The target is a DUF3846 domain-containing protein from Bacillaceae.

Target sequence: MAKISALVLKPERDFAAKSVPSDPQGIQKFVGGSPIMTRLVDGIVVVSNESATENDPLNFTIFQRHNDHVHELGKLYGDAVFAAESDKGLTSLDKDQKQAVKEWFQFGRDRLLLNE

Starting antibody Fv, with heavy and light chains each numbered sequentially: VH: EVQLLESGGGLVQPGGSLRLSCAASGFTLKDYDMSWVRQAPGKGLEWVSSISASGGSTYYADSVKGRFTISRDNSKNTLYLQMNSLRAEDTAVYYCARLTGKSDNNKDGRGVWGQGTTVTVSS VL: QAVLTQPASLSASPGASASLTCTLRSGFSVPWNSIYWYQQKPGSPPQYLLRYNSDSDKQQGSGVPSRFSGSKDASANAGILLISGLQSEDEADYYCMIRQLNGAVFGGGTKLTVL

The two are predicted to dock like this:
Amino acid sequence: MAKISALVLKPERDFAAKSVPSDPQGIQKFVGGSPIMTRLVDGIVVVSNESATENDPLNFTIFQRHNDHVHELGKLYGDAVFAAESDKGLTSLDKDQKQAVKEWFQFGRDRLLLNE
Amino acid sequence: EVQLLESGGGLVQPGGSLRLSCAASGFTLKDYDMSWVRQAPGKGLEWVSSISASGGSTYYADSVKGRFTISRDNSKNTLYLQMNSLRAEDTAVYYCARLTGKSDNNKDGRGVWGQGTTVTVSS
Amino acid sequence: QAVLTQPASLSASPGASASLTCTLRSGFSVPWNSIYWYQQKPGSPPQYLLRYNSDSDKQQGSGVPSRFSGSKDASANAGILLISGLQSEDEADYYCMIRQLNGAVFGGGTKLTVL
């Protein structure tokens, strides 16, 4: 299977750059269950465990800033895999995308802030 | 027997308020994320709101955000939906449900719906 | 544009099979979403039928006959509910649903008529 350069983020851990499979079955072991994809911005997605709940470790809360207001979009539990997406499926994050992902956490490890 | 029973629906004028309740029996509500789903007359299902098992996280459809508040009282095994600033388009049957989430100690945890309670908003 | 699109109606004969589709909008990808299916008869609440992610990752609802099954067509970006051996009591509305981050999205529903 094709492998892609991704950022793996486990609860309370730092980012790890890893080569991961690009297909749902292959990513399942990196997220610990049925993979679900959440689209963020700039062609970046995050894959996580569909079955994770608040009984699993909280990784981060996703916020979006719109004008002067910050809105909670949701909470992500368990392990997270950040990747890029194209019309052919998941692709590798480039340097700018990896930097962008890290910058989304600039106000705390437990919160991912997307700007409008 | 696992059941969800909604109550509190009725006829209300636009701008009015209603509080819906959902009593759970046959299972412990505190272990589950819960949702409200509505269905306007002759229309399909629309997700309205969800609340985490502990009550620490709440989420709303854009159409109700700022007007509706989901809550739970796990000691009473009851889910609530406070509906304020009601509009005609809120007219629907409101169901409480366990829709999705972890298939943990209960193998059929994705499949419990109440019978619904009818809310009519009319001038 | 709706996130999930279902045909409004479908007719099939008793004993035949019906294939109900649930197409995801281009911003969503069927390989990356479990598809949940619900049945609703007139005057009744919806009832959970099944969840399908893959042949190794699926769940049949309690008491749901095995003639109800799920699948996916990745080339059409669609989930599929197959009902084989149609019976008159299968006449109902059928909804698909996918999970979003801490929420859900339903399709518009398909009315299945068994004639």
């Amino acid at each position: 299977m094709a492998k892609i350069s991704a950022l793996v983020l486990k609860p309370e851990r730092d980012f790890a750059a890893k080569s991961v499979p690009s297909d749902p079955q292959g990513i399942q072991k990196f997220v610990g269950g049925s993979p679900i994809m959440t689209r963020l911005v700039d062609g970046i997605v995050v894959v996580s465990n569909e079955s994770a709940t608040e009984n699993d470790p909280l990784n981060f809360t996703i916020f979006q800033r719109h004008n002067d207001h910050v809105h909670e979009l949701g909470k992500l539990y368990g392990d997270a895999v950040f990747a890029a997406e194209s019309d052919k499926g998941l692709t590798s994050l480039d340097k700018d995308q990896k930097q962008a992902v890290k910058e989304w956490f600039q106000f705390g490890r437990d919160r991912l802030l997307l700007n409008e | 027997e696992v059941q969800l029973l909604e109550s509190g629906g009725g006829l209300v004028q636009p701008g009015g308020s209603l509080r819906l309740s959902c009593a759970a029996s046959g299972f412990t509500l505190k272990d589950y994320d819960m949702s409200w789903v509505r269905q306007a007359p002759g229309k399909g299902l629309e997700w309205v709101s969800s609340i985490s098992a502990s009550g620490g996280s709440t989420y709303y459809a854009d159409s109700v955000k700022g007007r509706f508040t989901i809550s739970r009282d796990n000691s009473k095994n009851t889910l609530y939906l406070q509906m304020n600033s009601l509009r005609a388009e809120d007219t629907a049957v409101y169901y409480c449900a366990r829709l999705t989430g972890k298939s943990d100690n209960n193998k059929d945890g994705r499949g419990v719906w109440g019978q619904g309670t009818t809310v009519t908003v009319s001038s | 544009q709706a996130v999930l699109t279902q045909p409004a109606s479908l007719s099939a004969s008793p004993g035949a099979s019906a294939s109900l589709t649930c197409t995801l909008r281009s911003g969503f990808s069927v390989p990356w979403n479990s598809i949940y299916w619900y049945q609703q008869k007139p005057g009744s609440p919806p009832q959970y039928l099944l969840r399908y992610n893959s042949d190794s990752d699926k769940q049949q609802g309690s008491g749901v006959p095995s003639r109800f099954s799920g699948s996916k067509d990745a080339s059409a970006n669609a989930g599929i509910l197959l009902i084989s051996g149609l019976q008159s009591e299968d006449e109902a509305d059928y909804y698909c649903m996918i999970r979003q981050l801490n929420g859900a999205v339903f399709g518009g529903g398909t009315k299945l008529t068994v004639l």

All structures here, and all judgments of whether a mutation strengthens, weakens or preserves binding, are computed rather than measured.

The first mutant carries light Phe28Tyr, in CDR-L1, where the phenylalanine only grazes target Arg39. Computationally, it binds comparably to its parent, the starting design. The tyrosine is just as peripheral to Arg39, which suggests that the added hydroxyl has nothing useful to do. Phe28 stays.

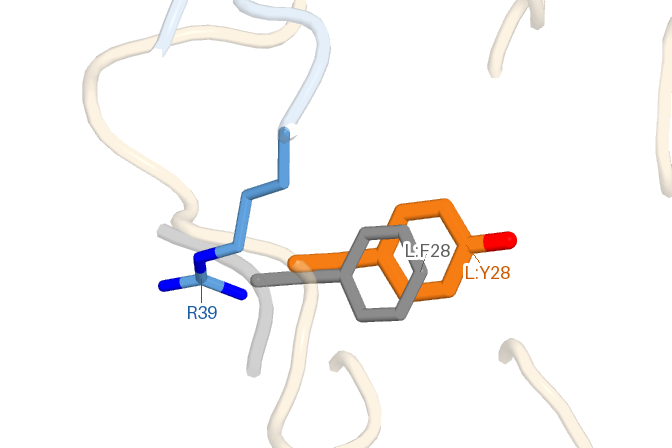
Light Phe28Tyr beside target Arg39, with the old side chain in gray, the new one in orange and the target residue in blue. The close-ups each come from a single predicted structure, whose polar contacts are dashed; the discussion ignores those that don't recur across predictions.

Light Asn33Phe replaces a small polar residue of CDR-L1 that makes marginal contact with Ile36, on a target strand. Under this mutation, predicted affinity goes up. The phenylalanine rests against target Ile36 and Met37, and probably gains by covering nonpolar surface that an amide suits poorly. Nearby, light Phe28 settles against target Arg39, and light Trp32 reaches target Ser22. This mutant becomes the parent.

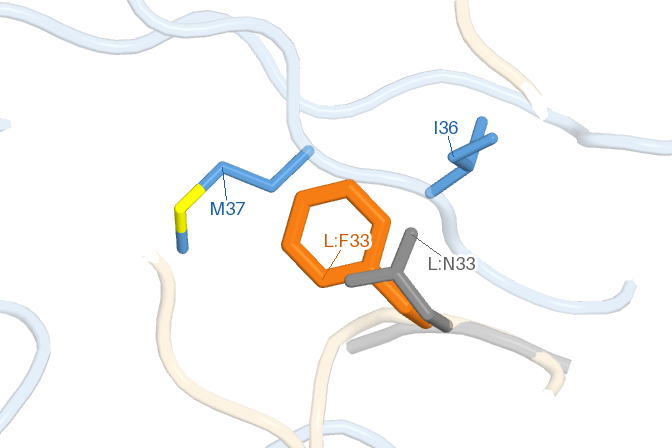
Light Asn33Phe with target Ile36 and Met37.

Light Phe33Tyr adds a hydroxyl to the ring now lying on target Ile36 and Met37. Following this change, the target is expected to be bound about as well as by the parent. The tyrosine packs against Ile36 and hydrogen-bonds to the Met37 backbone, but light Trp32 loses its own backbone hydrogen bond with Met37. The hydroxyl appears to bring no net benefit, and Phe33 is kept.

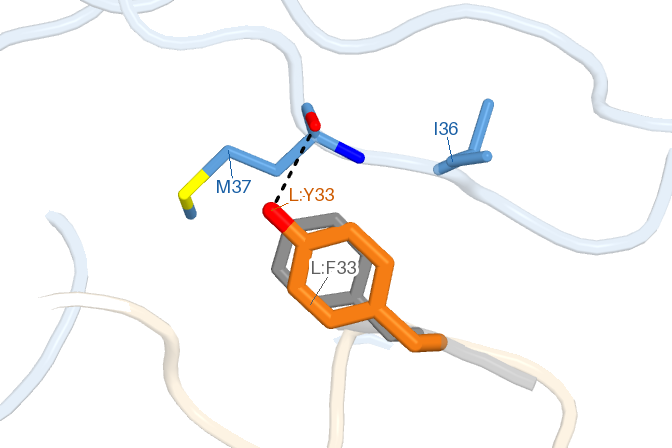
Light Phe33Tyr with target Ile36 and Met37.

In CDR-L3, light Leu101Ser alters a side chain that sits against the target strand residues Thr38 and Ile62. In the calculation, the mutant binds far less favorably than the parent. The complex cannot be modelled with confidence, so no contacts can be assigned to the serine. A plausible explanation is that so short and polar a residue cannot replace leucine's hydrophobic packing. Leu101 is retained.

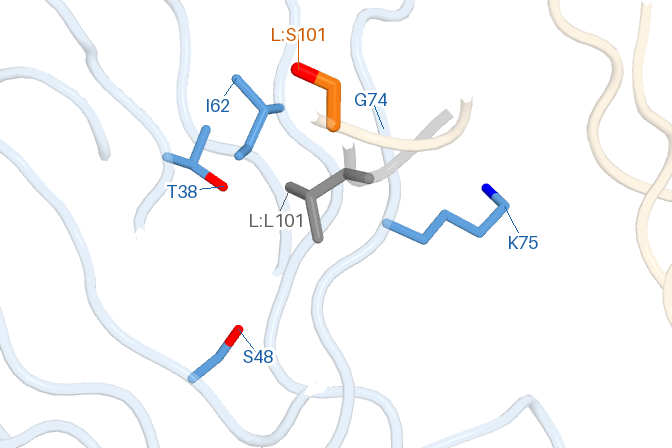
Light Leu101Ser with target Thr38, Ser48, Ile62, Gly74 and Lys75.

Light Tyr36Lys puts a positive charge where the tyrosine hydrogen-bonds to Glu50, in a target loop. With this mutation, modelled affinity goes down. The lysine does form a salt bridge with Glu50, but the cost of desolvating a charge and ordering a flexible chain may exceed what the bridge returns. The parent keeps its tyrosine.

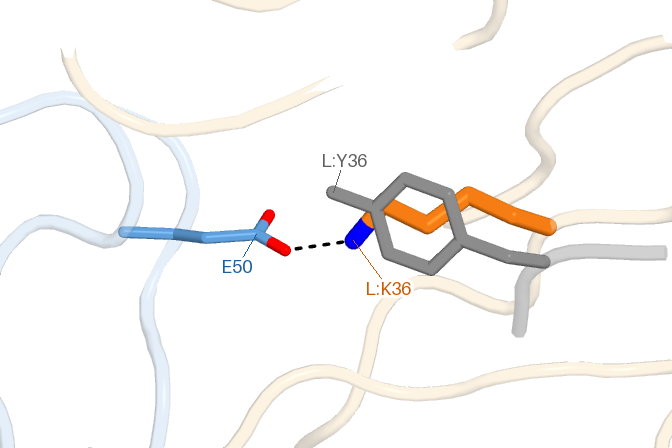
Light Tyr36Lys with target Glu50.

Light Asn102Gln lengthens by one methylene a CDR-L3 residue that touches target Leu73 and hydrogen-bonds to its backbone. Following the mutation, the target is predicted to be bound better than by the parent. The glutamine bonds instead to the backbone of target Lys75, and the neighboring light Leu101 gains contact with Leu73. The longer side chain may reach its new partner while leaving the leucine room to pack. This mutant, carrying both Phe33 and Gln102, becomes the parent.

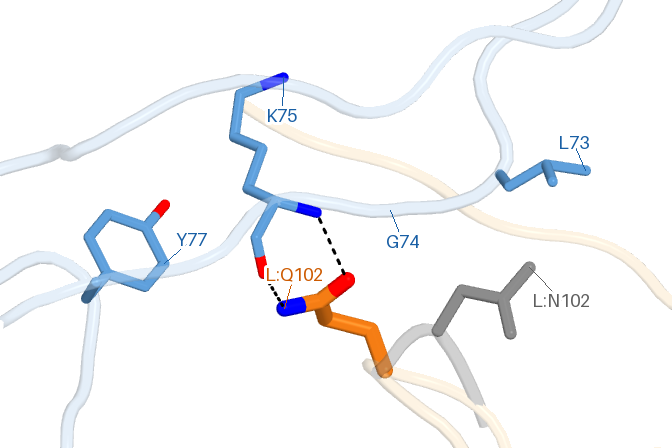
Light Asn102Gln with target Leu73, Gly74, Lys75 and Tyr77.

Light Trp32Met changes a CDR-L1 residue with a broad footprint. The tryptophan lies against target Ser22, Asp23, Pro24, Ile27, Pro35, Met37, Val47 and Leu90, and its backbone hydrogen-bonds to that of Met37. Computationally, the mutant binds on a par with the parent. Methionine preserves the backbone bond and the contacts with Asp23, Pro24, Pro35, Met37 and Leu90. A long, pliable, nonpolar chain apparently fills enough of this largely hydrophobic site to stand in for the indole. With no clear gain, Trp32 stays.

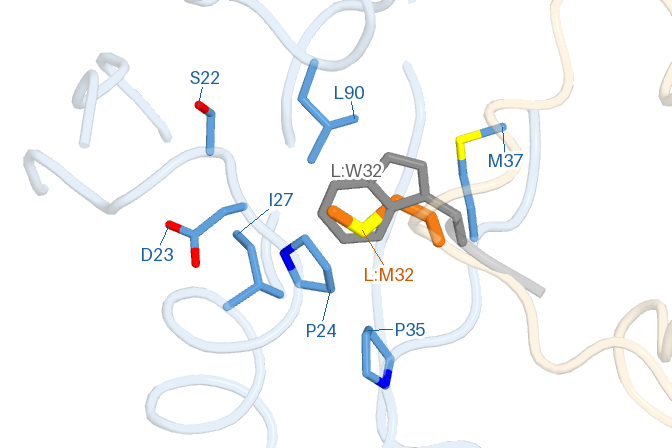
Light Trp32Met with target Ser22, Asp23, Pro24, Ile27, Pro35, Met37 and Leu90.

Light Phe33Asn puts the starting residue back in place of the ring that covers target Ile36 and Met37. Under this reversion, predicted affinity falls. The asparagine only brushes those residues, and light Phe28 no longer packs against target Arg39. The ring thus seems to remain useful with Gln102 present, perhaps partly by steadying its own loop. The parent is unchanged.

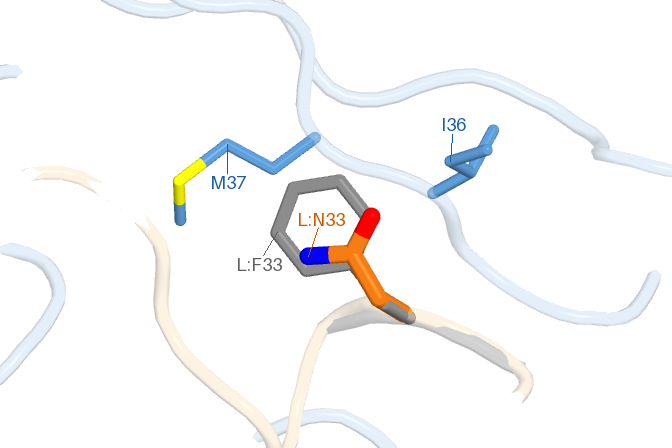
Light Phe33Asn with target Ile36 and Met37.

Light Trp32Val places a short, branched side chain where tryptophan spans the target patch around Pro24, Pro35, Met37 and Leu90. After this mutation, the target is expected to be bound far more weakly than by the parent. The antibody shifts on the target, the valine contacts only Met37 and Gly89, and light Phe33 loses its packing against target Ile36. Since methionine is tolerated here, the site probably requires reach as well as hydrophobicity. Trp32 is kept.

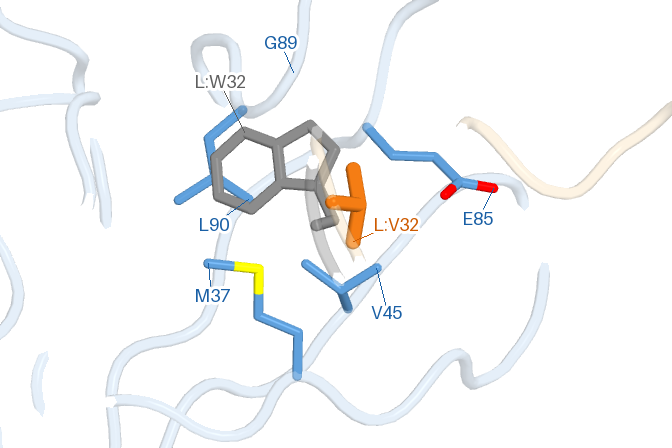
Light Trp32Val, with the parent laid onto the new pose, beside target Met37, Val45, Glu85, Gly89 and Leu90.

Light Phe33Val exchanges the ring on target Ile36 and Met37 for a smaller aliphatic group. By computation, this mutant binds less favorably than the parent. Valine holds the contact with Ile36 but not with Met37, and light Tyr36 loses its hydrogen bond to target Glu50. Nonpolar character alone seems insufficient without the breadth of a ring, and Phe33 remains.

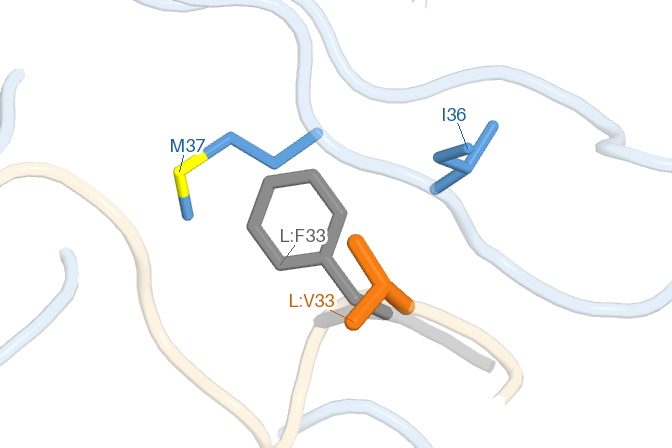
Light Phe33Val with target Ile36 and Met37.

Heavy Tyr59Arg lies in CDR-H2, where the tyrosine hydrogen-bonds to target Glu72 and rests along the strand formed by Glu72, Leu73 and Gly74. Under this mutation, computed affinity drops sharply. Despite the nearby glutamate, the arginine finds no stable contact. The light chain is also affected: Trp32 loses its backbone bond to target Met37, Phe33 its packing on that residue, and Arg99 its packing on target Glu50. The flat tyrosine ring may help seat the whole Fv, and it is retained.

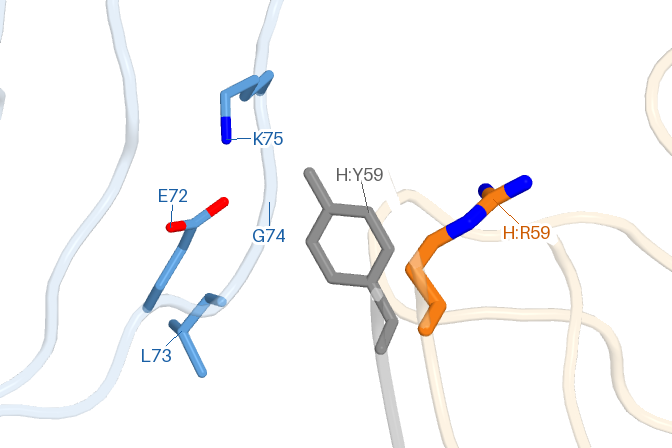
Heavy Tyr59Arg with target Glu72, Leu73, Gly74 and Lys75.

Light Phe33Tyr is now made in the parent containing Gln102, where the phenylalanine still covers target Ile36 and Met37. Following the mutation, the target is predicted to be bound about as well as before. This time the tyrosine keeps both packing contacts while bonding to the Met37 backbone. The ring therefore seems to supply the benefit, with the hydroxyl perhaps merely trading a bond to water for one to protein. Phe33 stays.

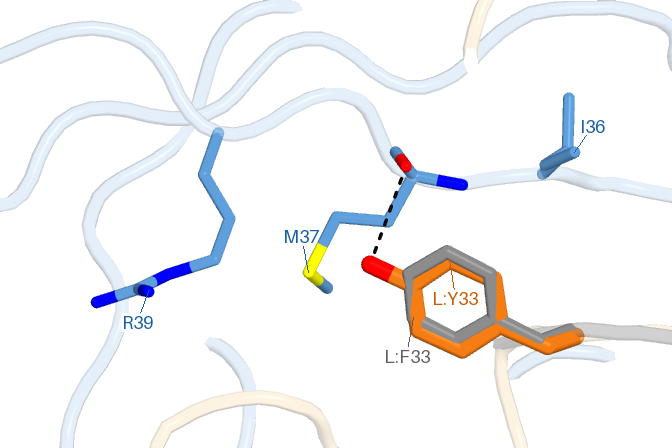
Light Phe33Tyr with target Ile36, Met37 and Arg39.

Light Leu101His introduces an imidazole where leucine now nestles among target Thr38, Ile62, Leu73 and Gly74. Computationally, the mutant binds much less favorably than the parent. Histidine makes only glancing contact with target Thr38, Arg39 and Leu73. Light Trp32 also loses its backbone bond to target Met37, and light Arg99 its packing against target Glu50. Taken with the serine result, this suggests a site that needs leucine's shape and nonpolar surface, for which bulk alone is no substitute. Leu101 is kept.

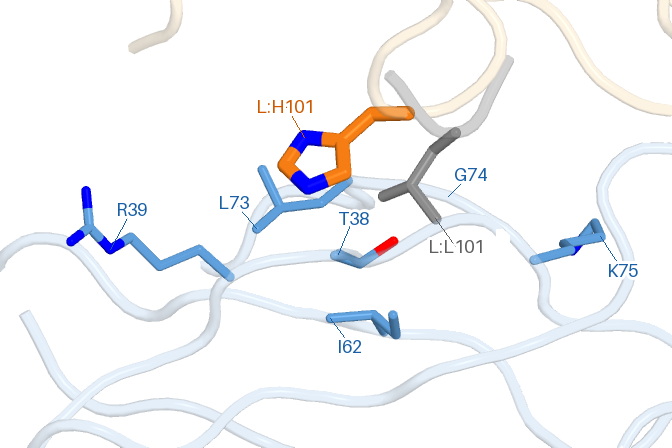
Light Leu101His with target Thr38, Arg39, Ile62, Leu73, Gly74 and Lys75.

Light Phe28Leu substitutes an aliphatic side chain for the ring that leans on target Arg39. Under this mutation, predicted affinity holds steady. Leucine scarcely reaches the arginine, so close packing at this position probably contributes little. The parent stays as it is.

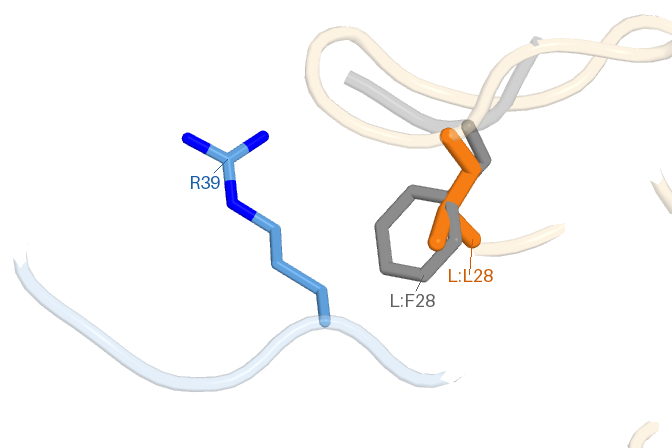
Light Phe28Leu with target Arg39.

Light Phe28Asp replaces the same ring against target Arg39 with a carboxylate. Following this change, the target is expected to be bound less well than by the parent. The aspartate forms a salt bridge with Arg39, but light Arg25 now lies close to that same positive charge. Repulsion may contribute, although the two arginines also approach in the tolerated Trp32Met mutant. The cost of desolvating the aspartate is another possible cause, consistent with the acceptance of uncharged tyrosine and leucine. Phe28 is retained.

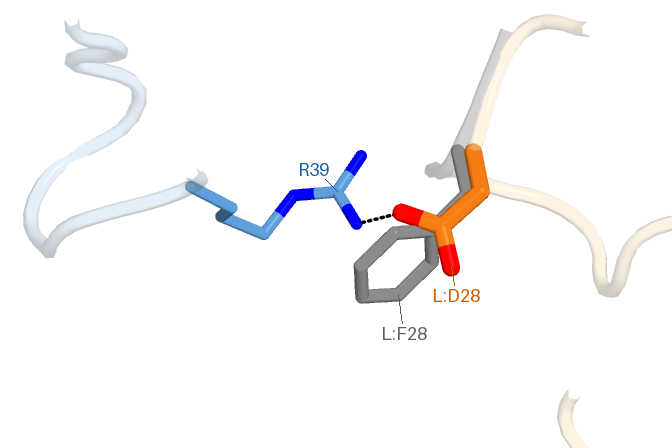
Light Phe28Asp with target Arg39.

The best design carries light Asn33Phe and light Asn102Gln. It is predicted to bind far better than the starting antibody, and its interface is modelled with confidence.

Final sequence: VH: EVQLLESGGGLVQPGGSLRLSCAASGFTLKDYDMSWVRQAPGKGLEWVSSISASGGSTYYADSVKGRFTISRDNSKNTLYLQMNSLRAEDTAVYYCARLTGKSDNNKDGRGVWGQGTTVTVSS VL: QAVLTQPASLSASPGASASLTCTLRSGFSVPWFSIYWYQQKPGSPPQYLLRYNSDSDKQQGSGVPSRFSGSKDASANAGILLISGLQSEDEADYYCMIRQLQGAVFGGGTKLTVL

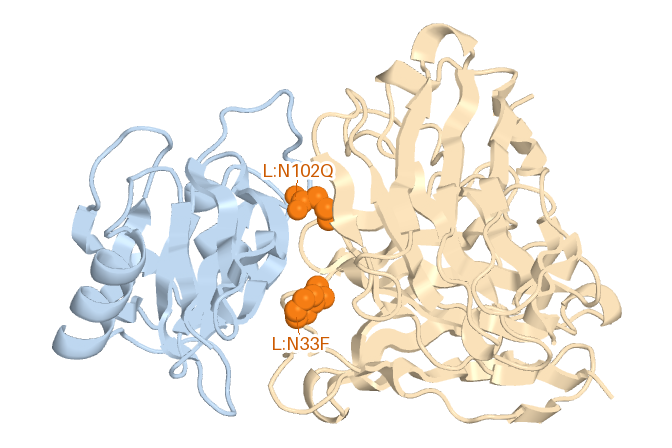
The whole final complex, with the target in pale blue, the antibody in pale orange and the side chains introduced by light Asn33Phe and Asn102Gln as orange spheres.

Against this target, the predictions favor nonpolar side chains of sufficient reach, supported by hydrogen bonds to the target's backbone. Light position 32 needs a large or long hydrophobic residue, tryptophan or methionine, for the patch around target Pro24, Pro35 and Met37. Light 33 does best with an aromatic ring over target Ile36 and Met37. Light 101 favors leucine against target Thr38, Ile62 and Leu73, while light 102 favors glutamine, which reaches the backbone of target Lys75. Tyrosine is preferred at heavy 59, along the target strand from Glu72 to Gly74, and at light 36, facing target Glu50. Heavy residues 52 to 54 also hydrogen-bond to target Glu54, though their contribution is untested. Light 28 is more permissive, accepting phenylalanine, tyrosine or leucine.

The predictions disfavor short side chains at light 32 and 33, polar ones at light 101, and charges placed opposite the target's own at light 28, light 36 or heavy 59. At those three positions the uncharged residue gives better computed binding, even when its replacement forms a salt bridge.